The starting design was a nanobody set against methylmalonyl-CoA epimerase from Actinomycetota.

Target sequence: MNIRRVNHLGIVVHDLDKAMRSFTDNLGLELDHIERYGDELDIAFLPCGETLVELIKPLTDRGFNAHYLRQQGPGIQHVAFEVDDLEAALEELAARGVEPMGDAPMPGAGGTRIAFLDPKAFGGILVELCEQIS

Starting nanobody: EVQLQESGGGLVQAGGSLRLSCAASGRTSSIIIAGWFRQAPGKEREFVAEIFFFNGMIYYADSVKGRFTISRDNAKNTVYLQMNSLKPEDTAVYYCAAVTLFFVPYDYWGQGTQVTVSS

Predicted complex (target, then binder):
Amino acid sequence: MNIRRVNHLGIVVHDLDKAMRSFTDNLGLELDHIERYGDELDIAFLPCGETLVELIKPLTDRGFNAHYLRQQGPGIQHVAFEVDDLEAALEELAARGVEPMGDAPMPGAGGTRIAFLDPKAFGGILVELCEQIS
Amino acid sequence: EVQLQESGGGLVQAGGSLRLSCAASGRTSSIIIAGWFRQAPGKEREFVAEIFFFNGMIYYADSVKGRFTISRDNAKNTVYLQMNSLKPEDTAVYYCAAVTLFFVPYDYWGQGTQVTVSS
């Protein structure tokens, strides 16, 4: 498989507005837009070169992101690498004994298809693969 | 798809214990979180406990901490809820649930098993 770039850092936060101001005021990043993902998340996209800083606010007290906040507090939850062909990448990883976590592929934010990989294969680090569709 | 089937419910006296089981079938390798919820008559379904499959992290509702234990047998594709020191307030239908999609709440649910705690 060919890794094109680091697509984004997924950063889970309690308060989206406060987090956005922290990055815009202190680092001079600019907000591109906010996307609502289903009824589950608000995601702010802050471009930084070829990579996005994605600030993720869970909208409920359930699910993986809400439990991350409860357990770890705000922080960098995952890193996402962009690939050309997600299915081919997953087949290649399966041949190496690296499995996706949960159902994959699945719809991602920002017009992507995504898969999270079992963090045991990365020393406990949560890695996403994404394919840009649009 | 994932199918979940609860067992182990019943009638028990206050102070007693029950162990609930949740057998998973189908695409069980897709499960990333399993949990237990309960619903008393006339009340909203409430969270009880959950276990994260990828790192073993466990979370409990405050009302059951220290009394209930969630655990997992990966070889049997089964999740358990050990309920000790039961109270009449624990009377409810208990549901097993699973998450298979990373950003989505629990998307698979069992049929439920009745737990009745008599005073």

All structures and effects on binding described here came from structure prediction, not from laboratory experiments. Residues are numbered sequentially along each chain, not by an antibody scheme.

The binder's CDR3 laid Phe102 and Phe103 on a largely hydrophobic surface that included target Tyr37, Phe64, Met101, Ile114 and Phe116. CDR2 lay along the target helix bearing His67, Arg70 and Gln71. Binder Arg27 and Ser30 in CDR1 joined Thr100 in making polar contacts with target Asp103.

## Round 1: F102I and F103L

Together, F102I and F103L were predicted to boost binding, and this design became the parent, the base for further mutations. Binder Ile102 kept target Phe64, Met101 and Phe116 but lost Leu126, while binder Leu103 traded target Leu41 and Asn65 for Met106. Two smaller aliphatic side chains may have fitted this surface more easily than two adjacent rings.

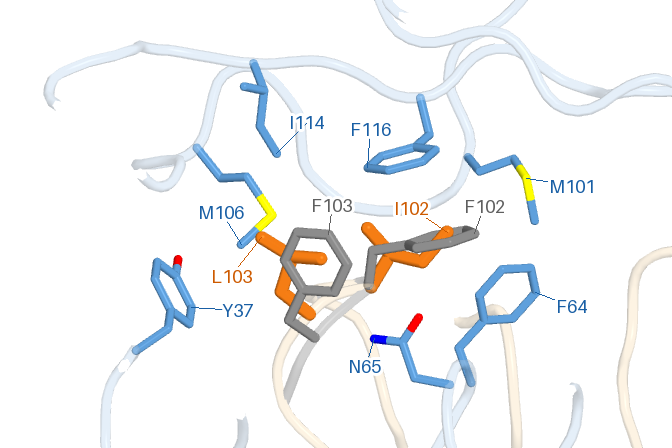
F102I and F103L, with old side chains gray and new ones orange, among blue target residues including Tyr37, Phe64, Met101 and Phe116. Dashes in these pictures mark polar contacts in a single prediction; the description keeps to bonds found in a majority of the models.

## Round 2: L101N and P105D

L101N with P105D was predicted to stabilize the complex, and both were kept. Binder Asn101 rested on target Met106, as the leucine had. Where the proline had only leaned on target Glu40, binder Asp105 hydrogen-bonded to target Glu40, Thr60 and Gly63 and touched Arg62. These bonds plausibly outweighed the repulsion from target Glu40.

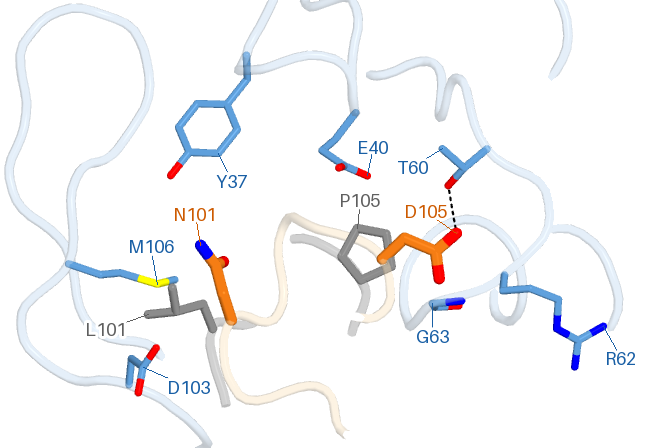
L101N and P105D near target Glu40, Thr60, Arg62, Gly63 and Met106.

## Round 3: S30R and I33M

Pairing S30R with I33M was predicted to diminish binding, so the parent stayed. Binder Arg30 reached the backbone of target Ala104, which the serine had not, but binder Met33 lacked the isoleucine's contact with target Phe64. Neither mutation could be blamed individually.

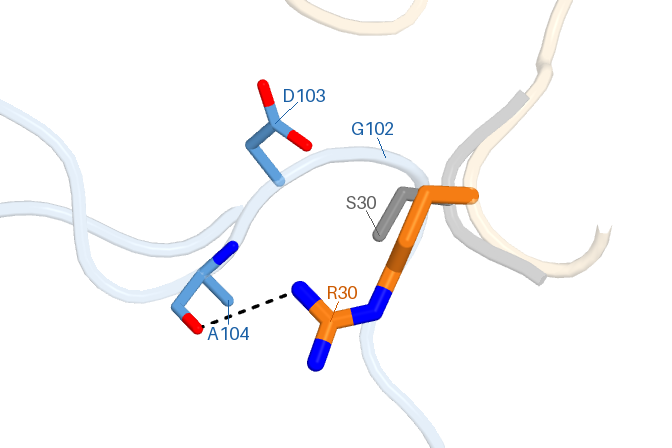
S30R beside target Gly102, Asp103 and Ala104.

## Round 4: S30N and Y106D

S30N and Y106D were predicted to destabilize the complex and were dropped. Binder Asn30 gained a hydrogen bond to target Asp103, and binder Asp106 a salt bridge to target Arg62. That arginine, however, lost binder Glu50 and Phe47, so the new bridge may merely have displaced existing contacts.

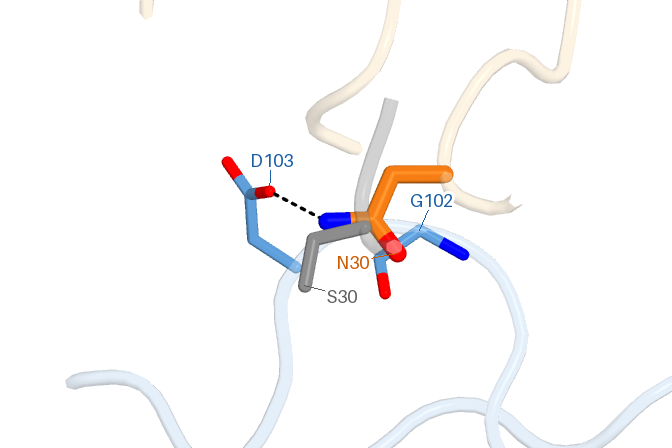
S30N next to target Gly102 and Asp103.

## Round 5: I102L and V104G

Binding was predicted to diminish with I102L and V104G, and neither was retained. Binder Leu102 matched the contacts of Ile102, which in this parent included target Asn65 and Leu126. Glycine, having no side chain, gave up the valine's packing against target Tyr37 and Glu40. Either that loss or leucine's different branching could have mattered.

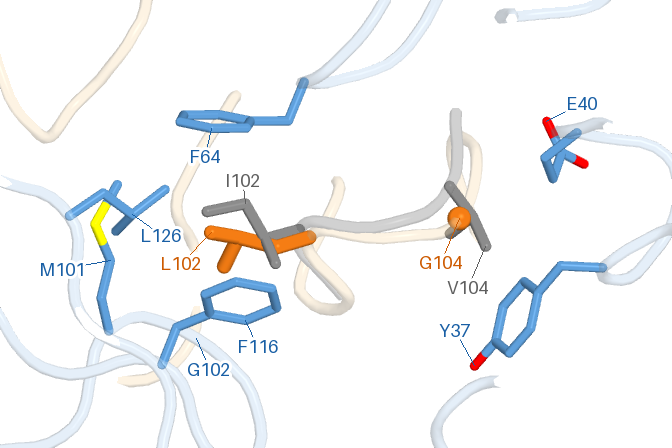
I102L and V104G with target Tyr37, Glu40, Phe64, Met101 and Phe116.

## Round 6: E50S and Y59H

The CDR2 mutations E50S and Y59H were predicted to destabilize the complex, leaving the parent in place. Short, neutral Ser50 on the binder could not keep the glutamate's salt bridge to target Arg62. Binder His59 hydrogen-bonded to target Gln71 but lost the tyrosine's hold on target His67, apparently a poor exchange overall.

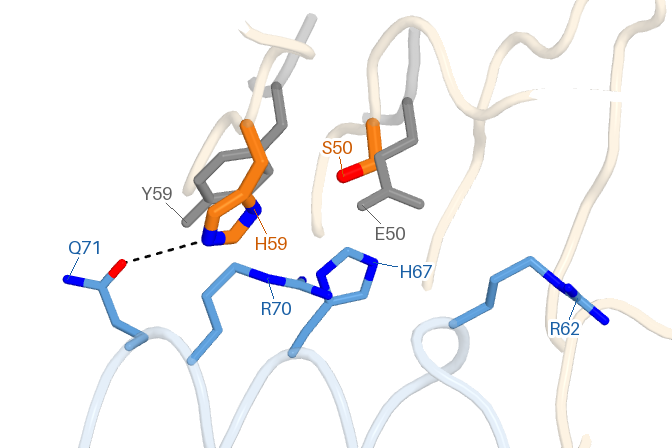
E50S and Y59H near target Arg62, His67, Arg70 and Gln71.

## Round 7: S30Q and F54L

S30Q plus F54L was predicted to diminish binding sharply and was discarded. Binder Gln30 gained a hydrogen bond to target Asp103, and binder Leu54 kept target Met101 while adding Pro119. Although binder Tyr59 and Tyr106 lost some packing, the contacts did not explain so large a drop.

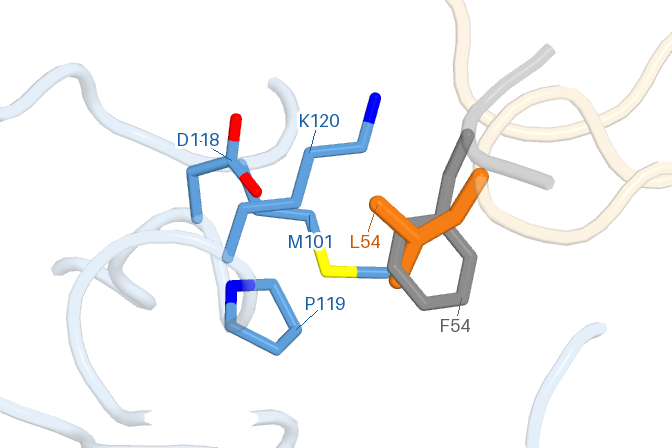
F54L with target Met101, Asp118, Pro119 and Lys120.

## Round 8: Y59Q and I102Y

Y59Q and I102Y were predicted to destabilize the complex greatly, so the parent stood. Binder Gln59 bonded to target Gln71 but let go of His67. Binder Tyr102 kept the isoleucine's partners, yet its neighbour Leu103 lost target Phe116. A bulky ring with a hydroxyl may have crowded this hydrophobic site.

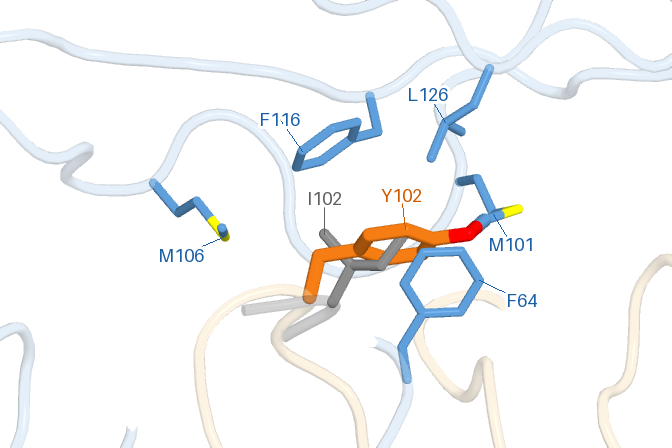
I102Y among target Phe64, Met101, Met106, Phe116 and Leu126.

## Round 9: R27L, T100H and I102S

The combination of R27L, T100H and I102S was predicted to diminish binding severely and was rejected. Binder His100 preserved the threonine's hydrogen bonds to target Asp103, but binder Leu27 forfeited the salt bridge to it. Binder Ser102 touched only target Phe116, probably being too small and polar to cover the hydrophobic patch.

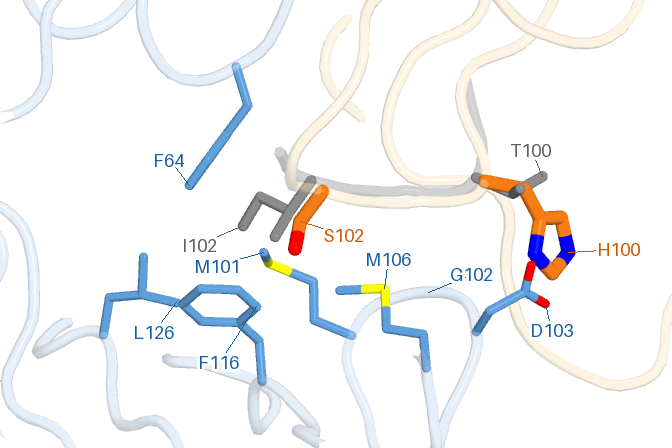
T100H and I102S near target Phe64, Met101, Asp103 and Phe116.

## Round 10: V104Y and D105E

With V104Y and D105E, the complex was predicted to be strongly destabilized, and the parent remained. Binder Tyr104 found no partners beyond the valine's. Binder Glu105 lost the aspartate's hydrogen bonds to target Thr60 and Gly63 while staying near Glu40. The longer acid may have kept the repulsion with less to offset it.

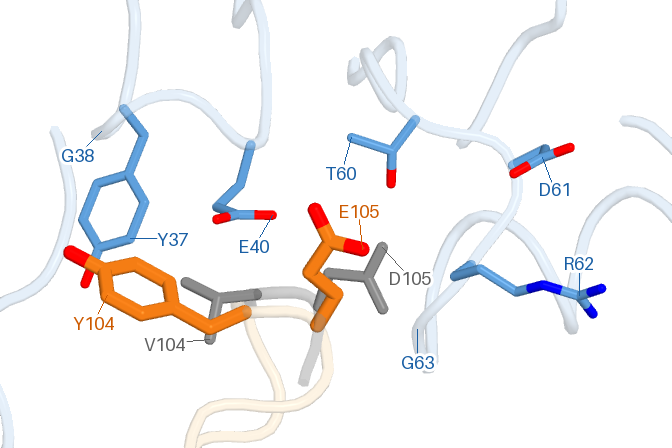
V104Y and D105E beside target Tyr37, Glu40, Thr60, Arg62 and Gly63.

## Round 11: R27P and I33K

R27P and I33K were predicted to diminish binding and were set aside. Binder Pro27 made no lasting contact in place of the salt bridge to target Asp103. Binder Lys33 exchanged packing on target Gly63 and Phe64 for a hydrogen bond to the Arg62 backbone, perhaps too little compensation for bringing a charge into the interface.

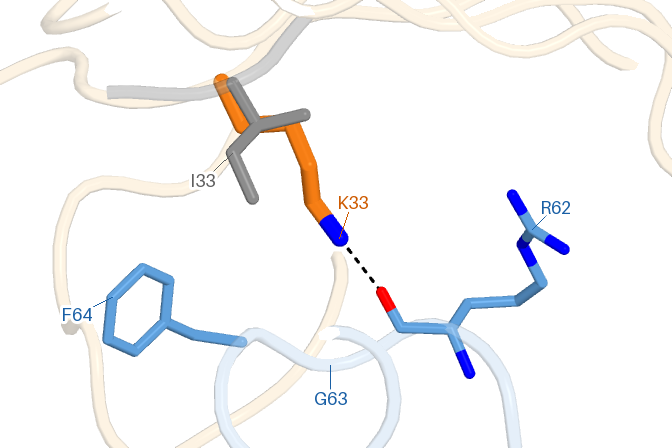
I33K near target Arg62, Gly63 and Phe64.

## Round 12: I33M, M57S and V99Q

I33M, M57S and V99Q were predicted to stabilize the complex, giving a new parent. Binder Met33 lay against target Phe64 and His67, and binder Ser57 hydrogen-bonded to that histidine, whereas Met57 had only grazed target Gln71. Binder Gln99 reached target Gly63 and the Phe64 backbone, where valine had made no consistent contact. Since I33M had also appeared in round 3, its companions may have made the difference.

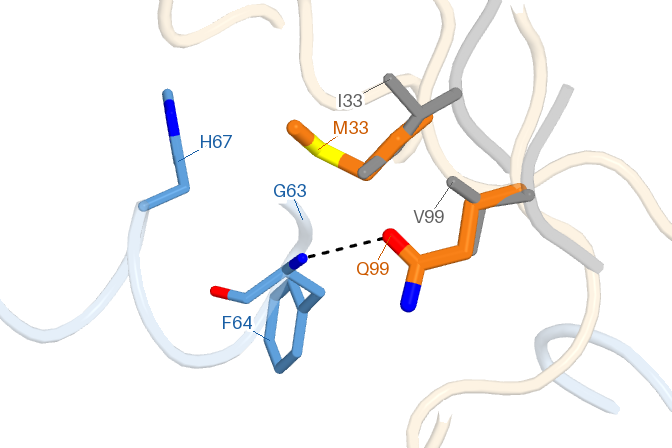
I33M and V99Q with target Gly63, Phe64 and His67.

## Round 13: M33K and L103W

M33K with L103W was predicted to diminish binding steeply, and neither was kept. Binder Lys33 again turned to the backbone of target Arg62, abandoning Phe64 and His67. Binder Trp103 added target Phe116 to the leucine's partners, but binder Ile32, Phe37 and Glu50 each lost an interaction, suggesting a disturbed fit.

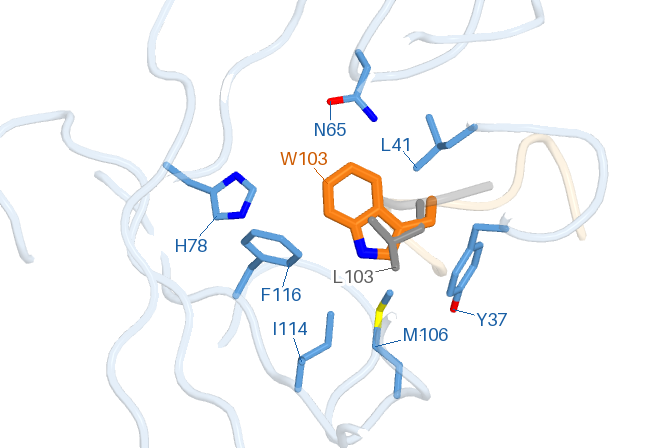
L103W among target Tyr37, Leu41, Met106, Ile114 and Phe116.

## Round 14: S30R and F52S

S30R and F52S were predicted to leave binding about the same, so the parent was retained. Binder Arg30 packed against target Gly102 and bonded to its backbone, while binder Ser52 lost the ring's contacts with target Phe64 and Met101. Gain and loss may have cancelled.

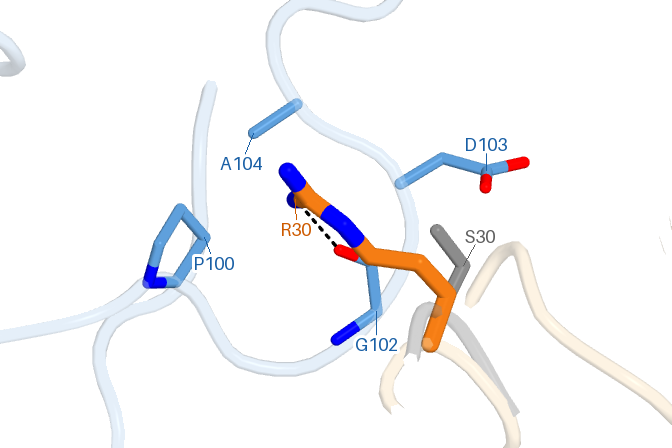
S30R beside target Pro100, Gly102, Asp103 and Ala104.

## Round 15: S30R and V104G

Combining S30R with V104G was predicted to boost binding, and both entered the parent. Binder Arg30 settled against target Gly102, which the serine had only brushed. Binder Gly104 scarcely met target Glu40, where valine had packed, and binder Arg27 lost its salt bridge. These contacts did not account for the gain. Both mutations had appeared in losing pairs, so context probably mattered.

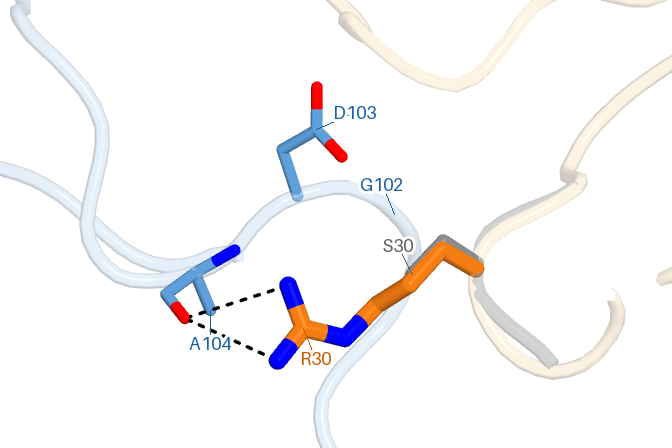
S30R near target Gly102, Asp103 and Ala104.

## Round 16: F52S and Y106F

Predicted stability was essentially unchanged by F52S and Y106F, which were not adopted. Binder Ser52 again gave up packing on target Phe64 and Met101. Possibly in compensation, binder Phe54 picked up target Phe64 and Tyr68, and binder Phe106 engaged target Arg62 and Gly63 more closely than the tyrosine had.

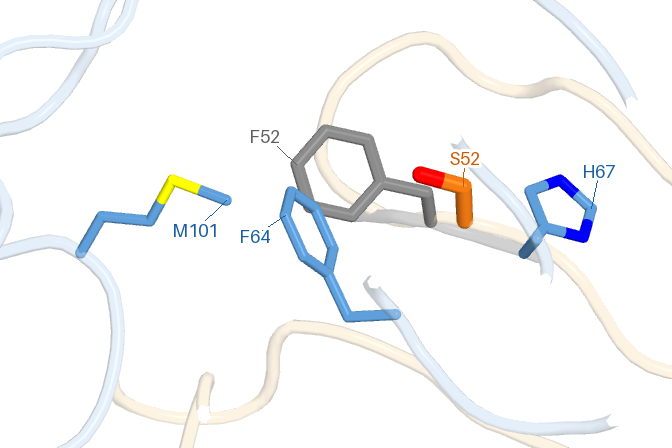
F52S with target Phe64, His67 and Met101.

## The final design and its interface

The best design came from round 15 and was predicted to bind far better than the start. It carried S30R, I33M, M57S, V99Q, L101N, F102I, F103L, V104G and P105D.

Final sequence: EVQLQESGGGLVQAGGSLRLSCAASGRTSRIIMAGWFRQAPGKEREFVAEIFFFNGSIYYADSVKGRFTISRDNAKNTVYLQMNSLKPEDTAVYYCAAQTNILGDYDYWGQGTQVTVSS

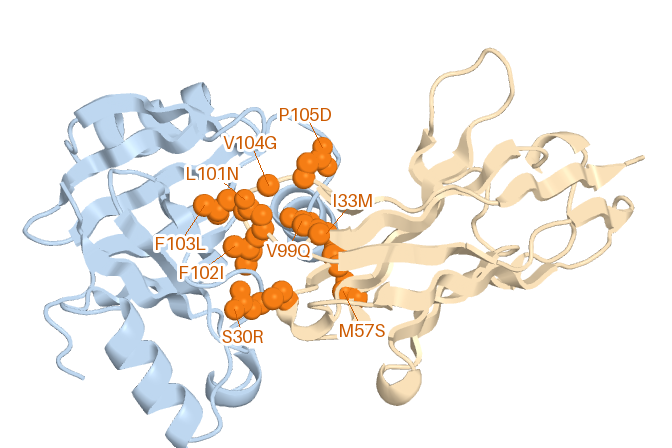
The whole final complex, with the target pale blue, the binder pale orange and side chains that differ from the start as orange spheres.

No mutation was tested alone, so preferences at single positions remained inferences. The predictions favored medium-sized aliphatic side chains at the core: binder Ile102 on target Phe64, Met101 and Phe116, and binder Leu103 on target Tyr37, Leu41, Met106 and Ile114. Binder Ile32, Met33 and Phe54 extended this nonpolar cover, while Phe52 appeared replaceable.

Around the core, they favored polar groups of suitable reach: binder Glu50 and Ser57 along target His67, Arg70 and Gln71, binder Gln99 at the backbone of target Phe64, binder Thr100 on target Asp103, and binder Asp105 by target Arg62. Binder Arg30 and Gly104 were favored as a pair.

The predictions disfavored combinations that gave the binder lysine at 33, leucine at 54, tyrosine or serine at 102, tryptophan at 103, or larger side chains at 104 and 105, as well as those that replaced its Arg27 or Tyr59. They argued against giving up hydrophobic packing on target Phe64 at binder position 33 for one new hydrogen bond.